Nanobody design against a bacterial RNA-binding protein

The target, a bacterial RNA-binding protein: MAQTEHNDVILESTITCPHCGHQQLERMPVNACVHFYDCVGCGQMLRPRPGDCCVFCSYGSVKCPSCQ

The starting nanobody, numbered sequentially along its chain: QVQLVESGGGLVQAGGSLRLSCAASGRTSSTYYMGWFRQAPGKEREIVGAISLIYDAPYYADSVRGRVTISRDYAQNTVYLQMNSLKPEDTAVYYCAALLSAFGFSYAYEDKYDYWGQGTQVTVSS

Modelled complex:
Amino acid sequence: MAQTEHNDVILESTITCPHCGHQQLERMPVNACVHFYDCVGCGQMLRPRPGDCCVFCSYGSVKCPSCQ
Amino acid sequence: QVQLVESGGGLVQAGGSLRLSCAASGRTSSTYYMGWFRQAPGKEREIVGAISLIYDAPYYADSVRGRVTISRDYAQNTVYLQMNSLKPEDTAVYYCAALLSAFGFSYAYEDKYDYWGQGTQVTVSS
């Protein structure tokens, strides 16, 4: 995974699964809101919590680029 | 082990609508996603959208969001791509593909898909 440094946008985010606790580093898409994600640890589909625009906003260490 | 056949392509005027079908046969019970991709002349193949066959949850690329709908007929092992408000830029060969795993965001990446149809041509005239 290539590192990206940018003053306004961070592209890497670690998703923590609320069901199993698995942590997975992901590179976030710049031009898309991700509406579902298959947990690498347990296989459960993650969806954004009510009010959040994407799975990174709900479960990621860094919000998706469009919400930064 | 999965065979995919696209149909429903053709010539349509800009602003029109078209529904593509992808009929799946073979060992379809292990398929997690069905994806729709397209390739315009001289361009790389790109995702249009995908649908989880476990959750019936669709994903759409930003370039087509709001203009396409992916649905399925479970009884006939068929997935549909409904395209509305078609533009000349939508002219491409459209492919369906099957993904036999569920891992992160793999449904969005063409190189993760295991089986591919032969494609159906969509031409949008101005």
């Amino acid at each position: 995974m290539a590192q990206t440094e940018h003053n306004d946008v961070i592209l890497e985010s670690t998703i923590t699964c609320p069901h199993c606790g698995h942590q997975q580093l992901e590179r976030m898409p710049v031009n898309a809101c991700v509406h579902f994600y298959d947990c690498v640890g347990c296989g459960q589909m993650l969806r954004p919590r009510p009010g959040d625009c994407c799975v990174f906003c709900s479960y990621g260490s860094v919000k998706c680029p469009s919400c930064q | 082990q999965v065979q995919l056949v696209e149909s429903g392509g053709g010539l349509v005027q800009a602003g029109g609508s078209l529904r593509l079908s992808c009929a799946a046969s073979g060992r379809t019970s292990s398929t997690y996603y069905m994806g729709w991709f397209r390739q315009a002349p001289g361009k790389e193949r790109e995702i249009v959208g995908a649908i989880s066959l476990i959750y019936d949850a669709p994903y759409y690329a930003d370039s087509v969001r709001g203009r396409v709908t992916i649905s399925r007929d479970y009884a006939q092992n068929t997935v549909y791509l409904q395209m509305n408000s078609l533009k000349p830029e939508d002219t491409a060969v459209y492919y369906c593909a099957a993904l036999l795993s569920a891992f992160g965001f793999s449904y969005a990446y063409e190189d993760k898909y295991d089986y591919w149809g032969q494609g159906t041509q969509v031409t949008v005239s101005s």

All structures and binding effects described here were predicted by computer, and none was measured in the laboratory.

Variant 1 made three swaps in the nanobody: A57->Y in CDR2, and A102->K and F105->W in CDR3. A57 had touched target F36 and M45, A102 target D38, and F105 target E26, V34, Y37 and F56. Predicted binding was reduced, so the starting design remained the parent sequence. No reliable placement emerged, leaving the cause open.

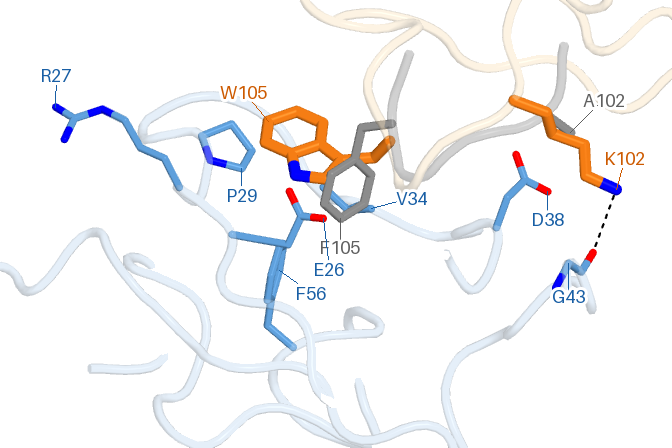
F105->W and A102->K (old side chains gray, new ones orange) with target E26, R27, P29, V34, D38, G43 and F56 (blue). Dashes in these pictures mark polar contacts in a single prediction; the discussion ignores those that don't recur across predictions.

Variant 2 combined A57->Y with P58->I and A108->Y. P58 had grazed target F36, and A108 had no lasting contact. Predicted binding improved, and this became the parent sequence. Y57 kept the alanine's contacts and reached target R47, I58 stayed peripheral, and Y108 met target A32 and hydrogen-bonded to N31. The two tyrosines probably helped by covering more surface.

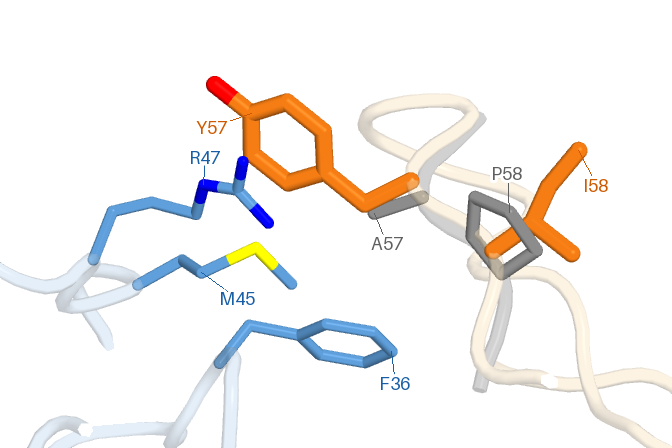
A57->Y and P58->I with target F36, M45 and R47.

Variant 3 carried Y33->L in CDR1, Y57->H and Y59->W. All three tyrosines had rested on target F36, with Y33 also hydrogen-bonding to target D38. The swaps were predicted to destabilize the complex greatly and were dropped. The binding geometry was uncertain, but leucine could not have supplied the hydrogen bond to D38.

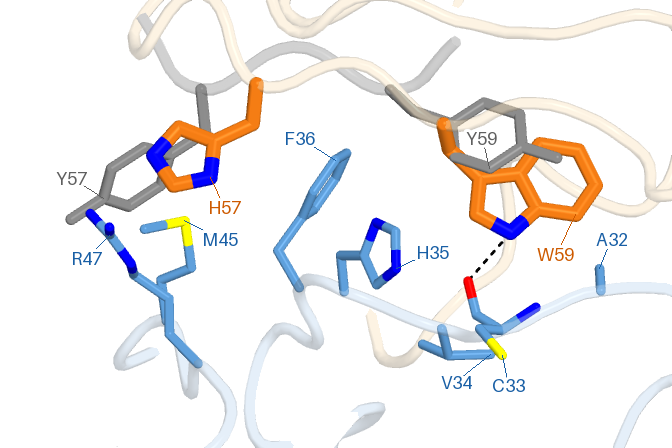
Y57->H and Y59->W with target A32 through F36, M45 and R47.

Variant 4 changed CDR3 with G104->D, Y107->R and Y108->F. G104 had made a backbone-to-backbone hydrogen bond with target D38, while Y107 had bonded to the backbone of target F36 and Y108 to target N31. Predicted binding fell sharply, and the parent sequence stayed. No dependable model of the complex emerged. One possibility was that aspartate crowded the close backbone pairing and repelled the acidic D38.

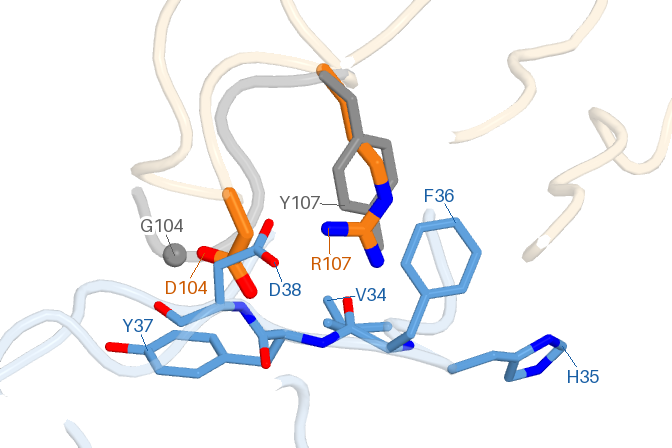
G104->D and Y107->R, overlaid on the parent's pose, with target V34 through D38.

Variant 5 introduced F103->H, F105->Y and Y107->W. F103 had brushed target D38, F105 had nestled among target E26, P29, V34, Y37 and F56, and Y107 had lain against target F36. The set was predicted to stabilize the complex and was carried forward. H103 reached target V40, and W107 preserved both the packing and the backbone bond at F36. Y105 kept its neighbors and gained a hydrogen bond to the backbone of target R27, plausibly anchoring an already well-seated ring.

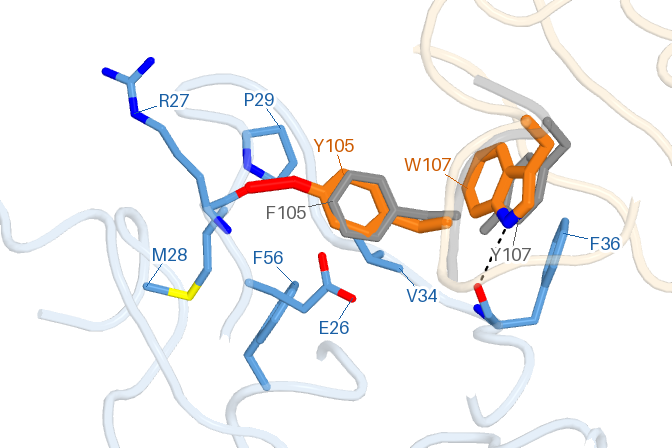
F105->Y and Y107->W with target E26 through P29, V34, F36 and F56.

Variant 6 paired Y33->F and Y105->F with Y55->R. Y33 and Y105 had hydrogen-bonded to target D38 and R27, respectively, and Y55 had leaned on target M45. Predicted binding was reduced, and the swaps were discarded. Both bonds vanished with the hydroxyls, probably at a cost, although binder Y32 picked up D38. R55 touched target F36 and M45, while binder Y57 slipped off M45 and R47.

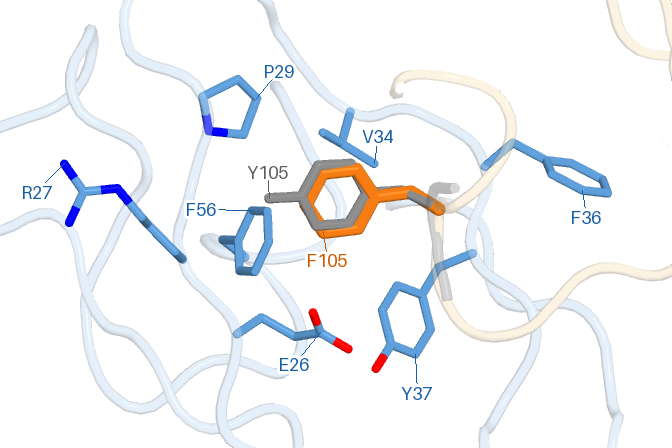
Y105->F with target E26, R27, P29, V34, F36, Y37 and F56.

Variant 7 made Y55->F, at the contact with target M45, and W107->D, at the ring that had packed and hydrogen-bonded at target F36. Predicted binding was greatly reduced, so neither was kept. The nanobody could not be placed reliably. Aspartate was the likelier cause, since a short, charged side chain is a poor partner for phenylalanine.

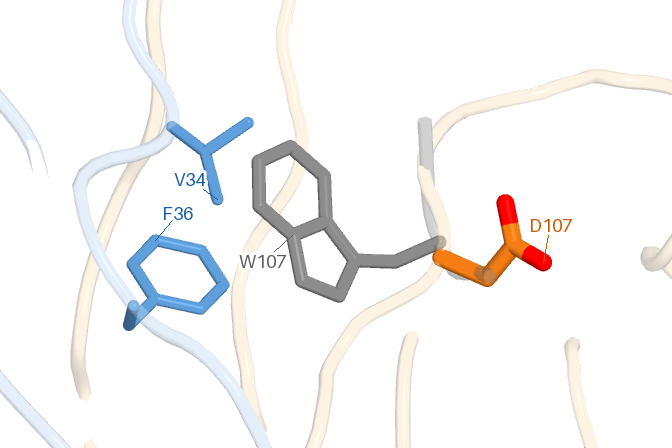
W107->D, overlaid on the parent's pose, with target V34 and F36.

Variant 8 tested Y55->G, A102->S and Y105->I. The old residues had touched target M45, target D38 and the pocket around target Y37, respectively. The modelled complex was strongly destabilized, and the parent sequence stood. G55 lost contact, and I105 retained only target P29 and Y37. New hydrogen bonds, from S102 to D38 and from binder Y109 to the target R27 backbone, apparently could not replace the packing of two rings.

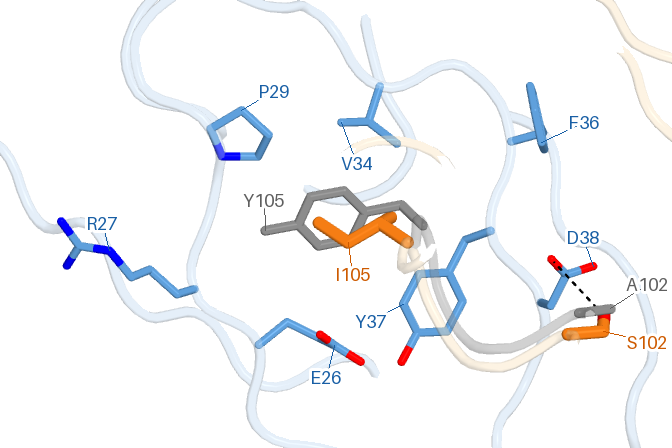
Y105->I and A102->S with target E26, R27, P29, V34, F36, Y37 and D38.

Variant 9 brought together Y55->F, Y57->D and A102->K. Y55 and Y57 had shared target M45, Y57 had also met F36 and R47, and A102 had sat against target D38. Predicted binding was essentially unchanged, and the parent sequence was retained. F55 still touched M45, D57 gave up M45 but formed a salt bridge with R47, and K102 bonded to the backbone of target G43. The polar gains may have balanced the lost packing.

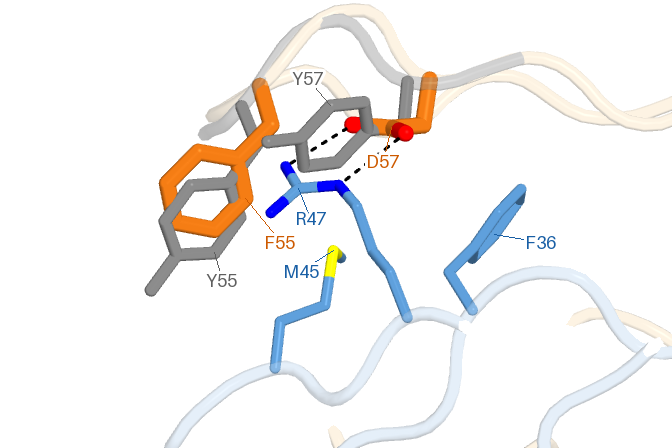
Y57->D and Y55->F with target F36, M45 and R47.

Variant 10 made T31->I in CDR1 and I54->E in CDR2, where neither residue had consistently touched the target. Predicted binding improved, and both entered the parent sequence. The new side chains also made no steady contact, so the interface offered no explanation.

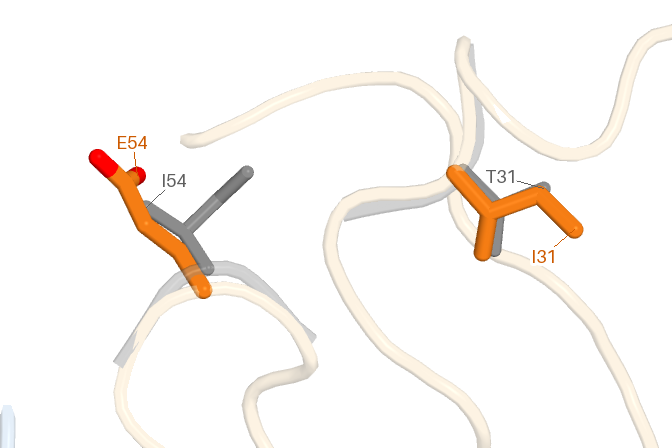
T31->I and I54->E, with no target residue near enough to be drawn.

Variant 11 carried Y55->V, I58->V and Y105->W. Y55 had covered target M45, I58 had skimmed target F36, and Y105 had filled its pocket while bonding to target R27. A large reduction in binding was predicted, and the swaps were set aside. The valines kept their positions' contacts. W105 gained target M28 but lost E26, F56 and the R27 bond, suggesting that the larger ring fitted poorly.

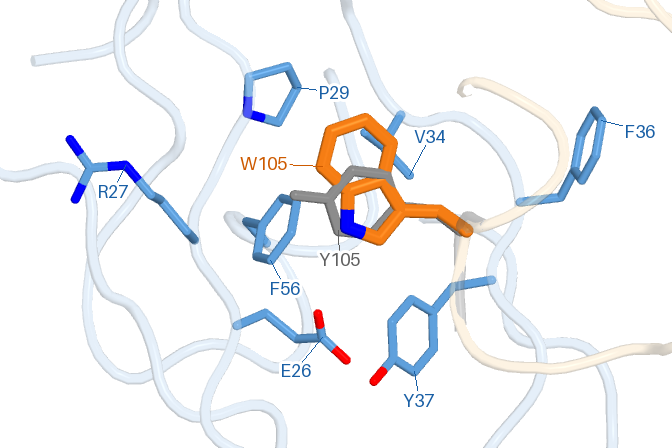
Y105->W with target E26, R27, P29, V34, F36, Y37 and F56.

Variant 12 combined Y33->D with S52->T in CDR2. Y33 had engaged target F36 and D38, whereas S52 had only grazed target M45. The pair was predicted to destabilize the complex severely and was dropped. T52 packed against F36 and M45, but D33 hardly reached F36 and lost D38, and binder H103 left target V40. Replacing a hydrogen-bond donor with an acid near D38 was the probable trouble.

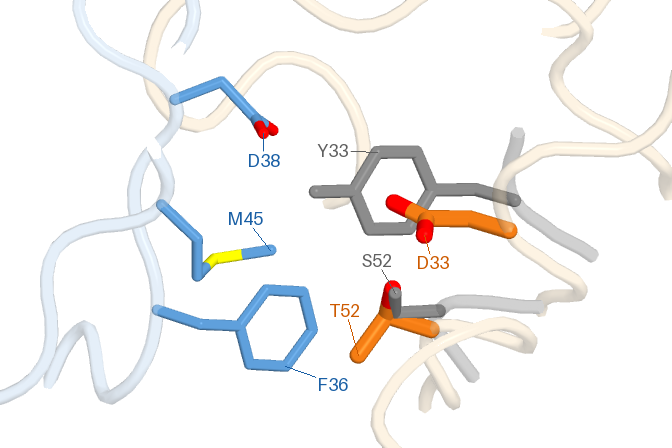
Y33->D and S52->T with target F36, D38 and M45.

Variant 13 trimmed three side chains with Y57->A, I58->A and W107->F. All had touched target F36, I58 only lightly, and Y57 had extended to target M45 and R47. Predicted binding dropped steeply, leaving the parent sequence in place. A57 fell short of R47, and F107 packed against target V34 and F36 without the backbone hydrogen bond. Binder Y59 and H103 each lost a contact too, so several losses probably added up.

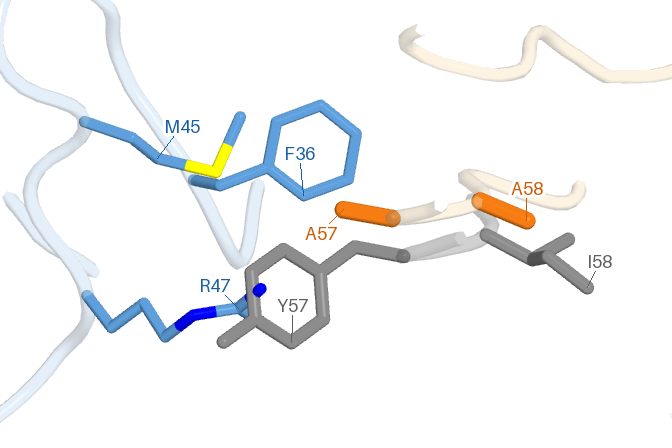
Y57->A and I58->A with target F36, M45 and R47.

Variant 14 joined Y57->A to A102->R and Y108->W. Y57 had spanned target F36, M45 and R47, A102 had touched target D38, and Y108 by now lay on target P29 and A32. Predicted binding was reduced, and none was adopted. R102 and W108 merely kept the old contacts, with no salt bridge to D38. A57 again missed R47, the likeliest cost.

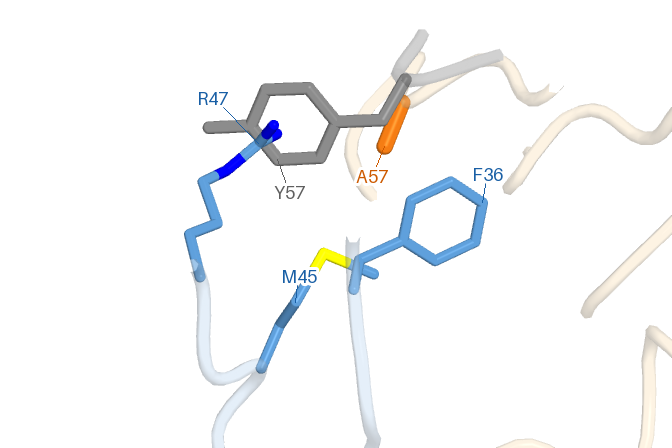
Y57->A with target F36, M45 and R47.

Variant 15 made Y33->W and Y59->Q. Y33 had bridged target F36 and D38, and Y59 had rested on target A32 and F36. These swaps were predicted to destabilize the complex and were not kept. Q59 hydrogen-bonded to target C33 and H35, but W33 ceded D38 to binder Y32. Binder A102, H103 and W107 all lost packing, suggesting a shift that loosened CDR3.

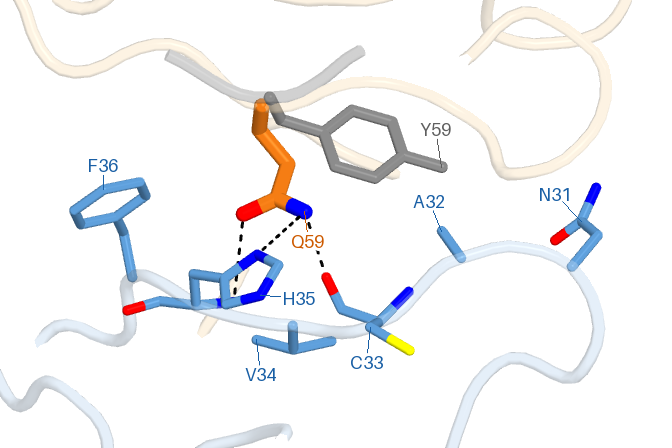
Y59->Q with target N31 through F36.

Variant 16 combined Y33->F, Y59->E and Y108->F. The tyrosines had contacted target F36 and D38, A32 and F36, and P29 and A32, respectively. Predicted binding was greatly reduced, and the parent sequence remained. E59 hydrogen-bonded to target H35 and F36, and F108 added target N31. Yet F33 lost D38, and the same three CDR3 residues lost packing, which again seemed to outweigh the new bonds.

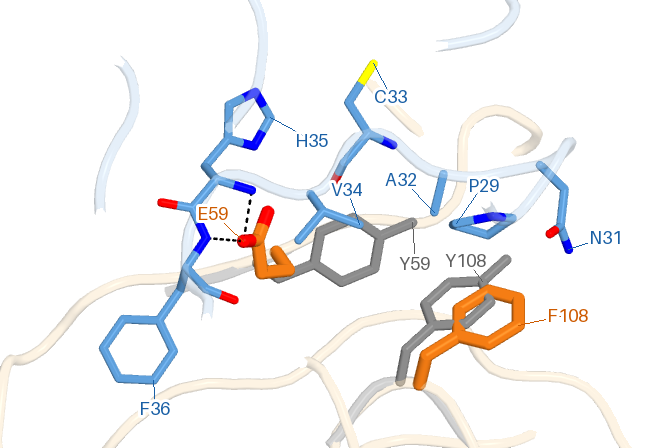
Y59->E and Y108->F with target P29 and N31 through F36.

The best design overall was variant 10, carrying T31->I, I54->E, A57->Y, P58->I, F103->H, F105->Y, Y107->W and A108->Y. Its interface was confidently modelled, and its predicted binding was greatly improved over the start.

Its sequence: QVQLVESGGGLVQAGGSLRLSCAASGRTSSIYYMGWFRQAPGKEREIVGAISLEYDYIYYADSVRGRVTISRDYAQNTVYLQMNSLKPEDTAVYYCAALLSAHGYSWYYEDKYDYWGQGTQVTVSS

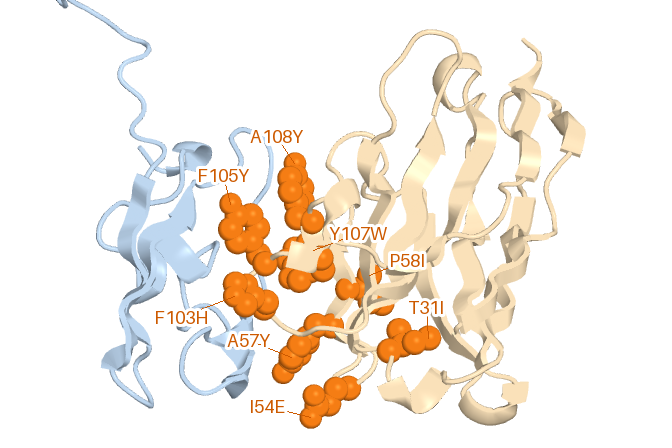
The whole final complex, with the target pale blue, the binder pale orange and side chains differing from the start as orange spheres.

The predictions favored aromatic rings around target F36, secured by hydrogen bonds, although swaps always came in groups and individual roles remained inferences. At binder position 33 they favored tyrosine, which both packed on F36 and bonded to target D38, while G104 paired with the D38 backbone. At 105, tyrosine filled the pocket by target Y37 and reached the R27 backbone. At 107, tryptophan or tyrosine offered both a ring and a hydrogen bond to F36.

Around this core, the models favored a ring at binder 55 against target M45, a side chain at 57 able to engage target R47, and tyrosines at 59 and 108 near target A32. Position 102 appeared more tolerant, and H103 added a contact with target V40. The predictions argued against replacing Y33, putting acids at 104 or 107, placing tryptophan or isoleucine at 105, and giving up aromatic packing for hydrogen bonds around target H35.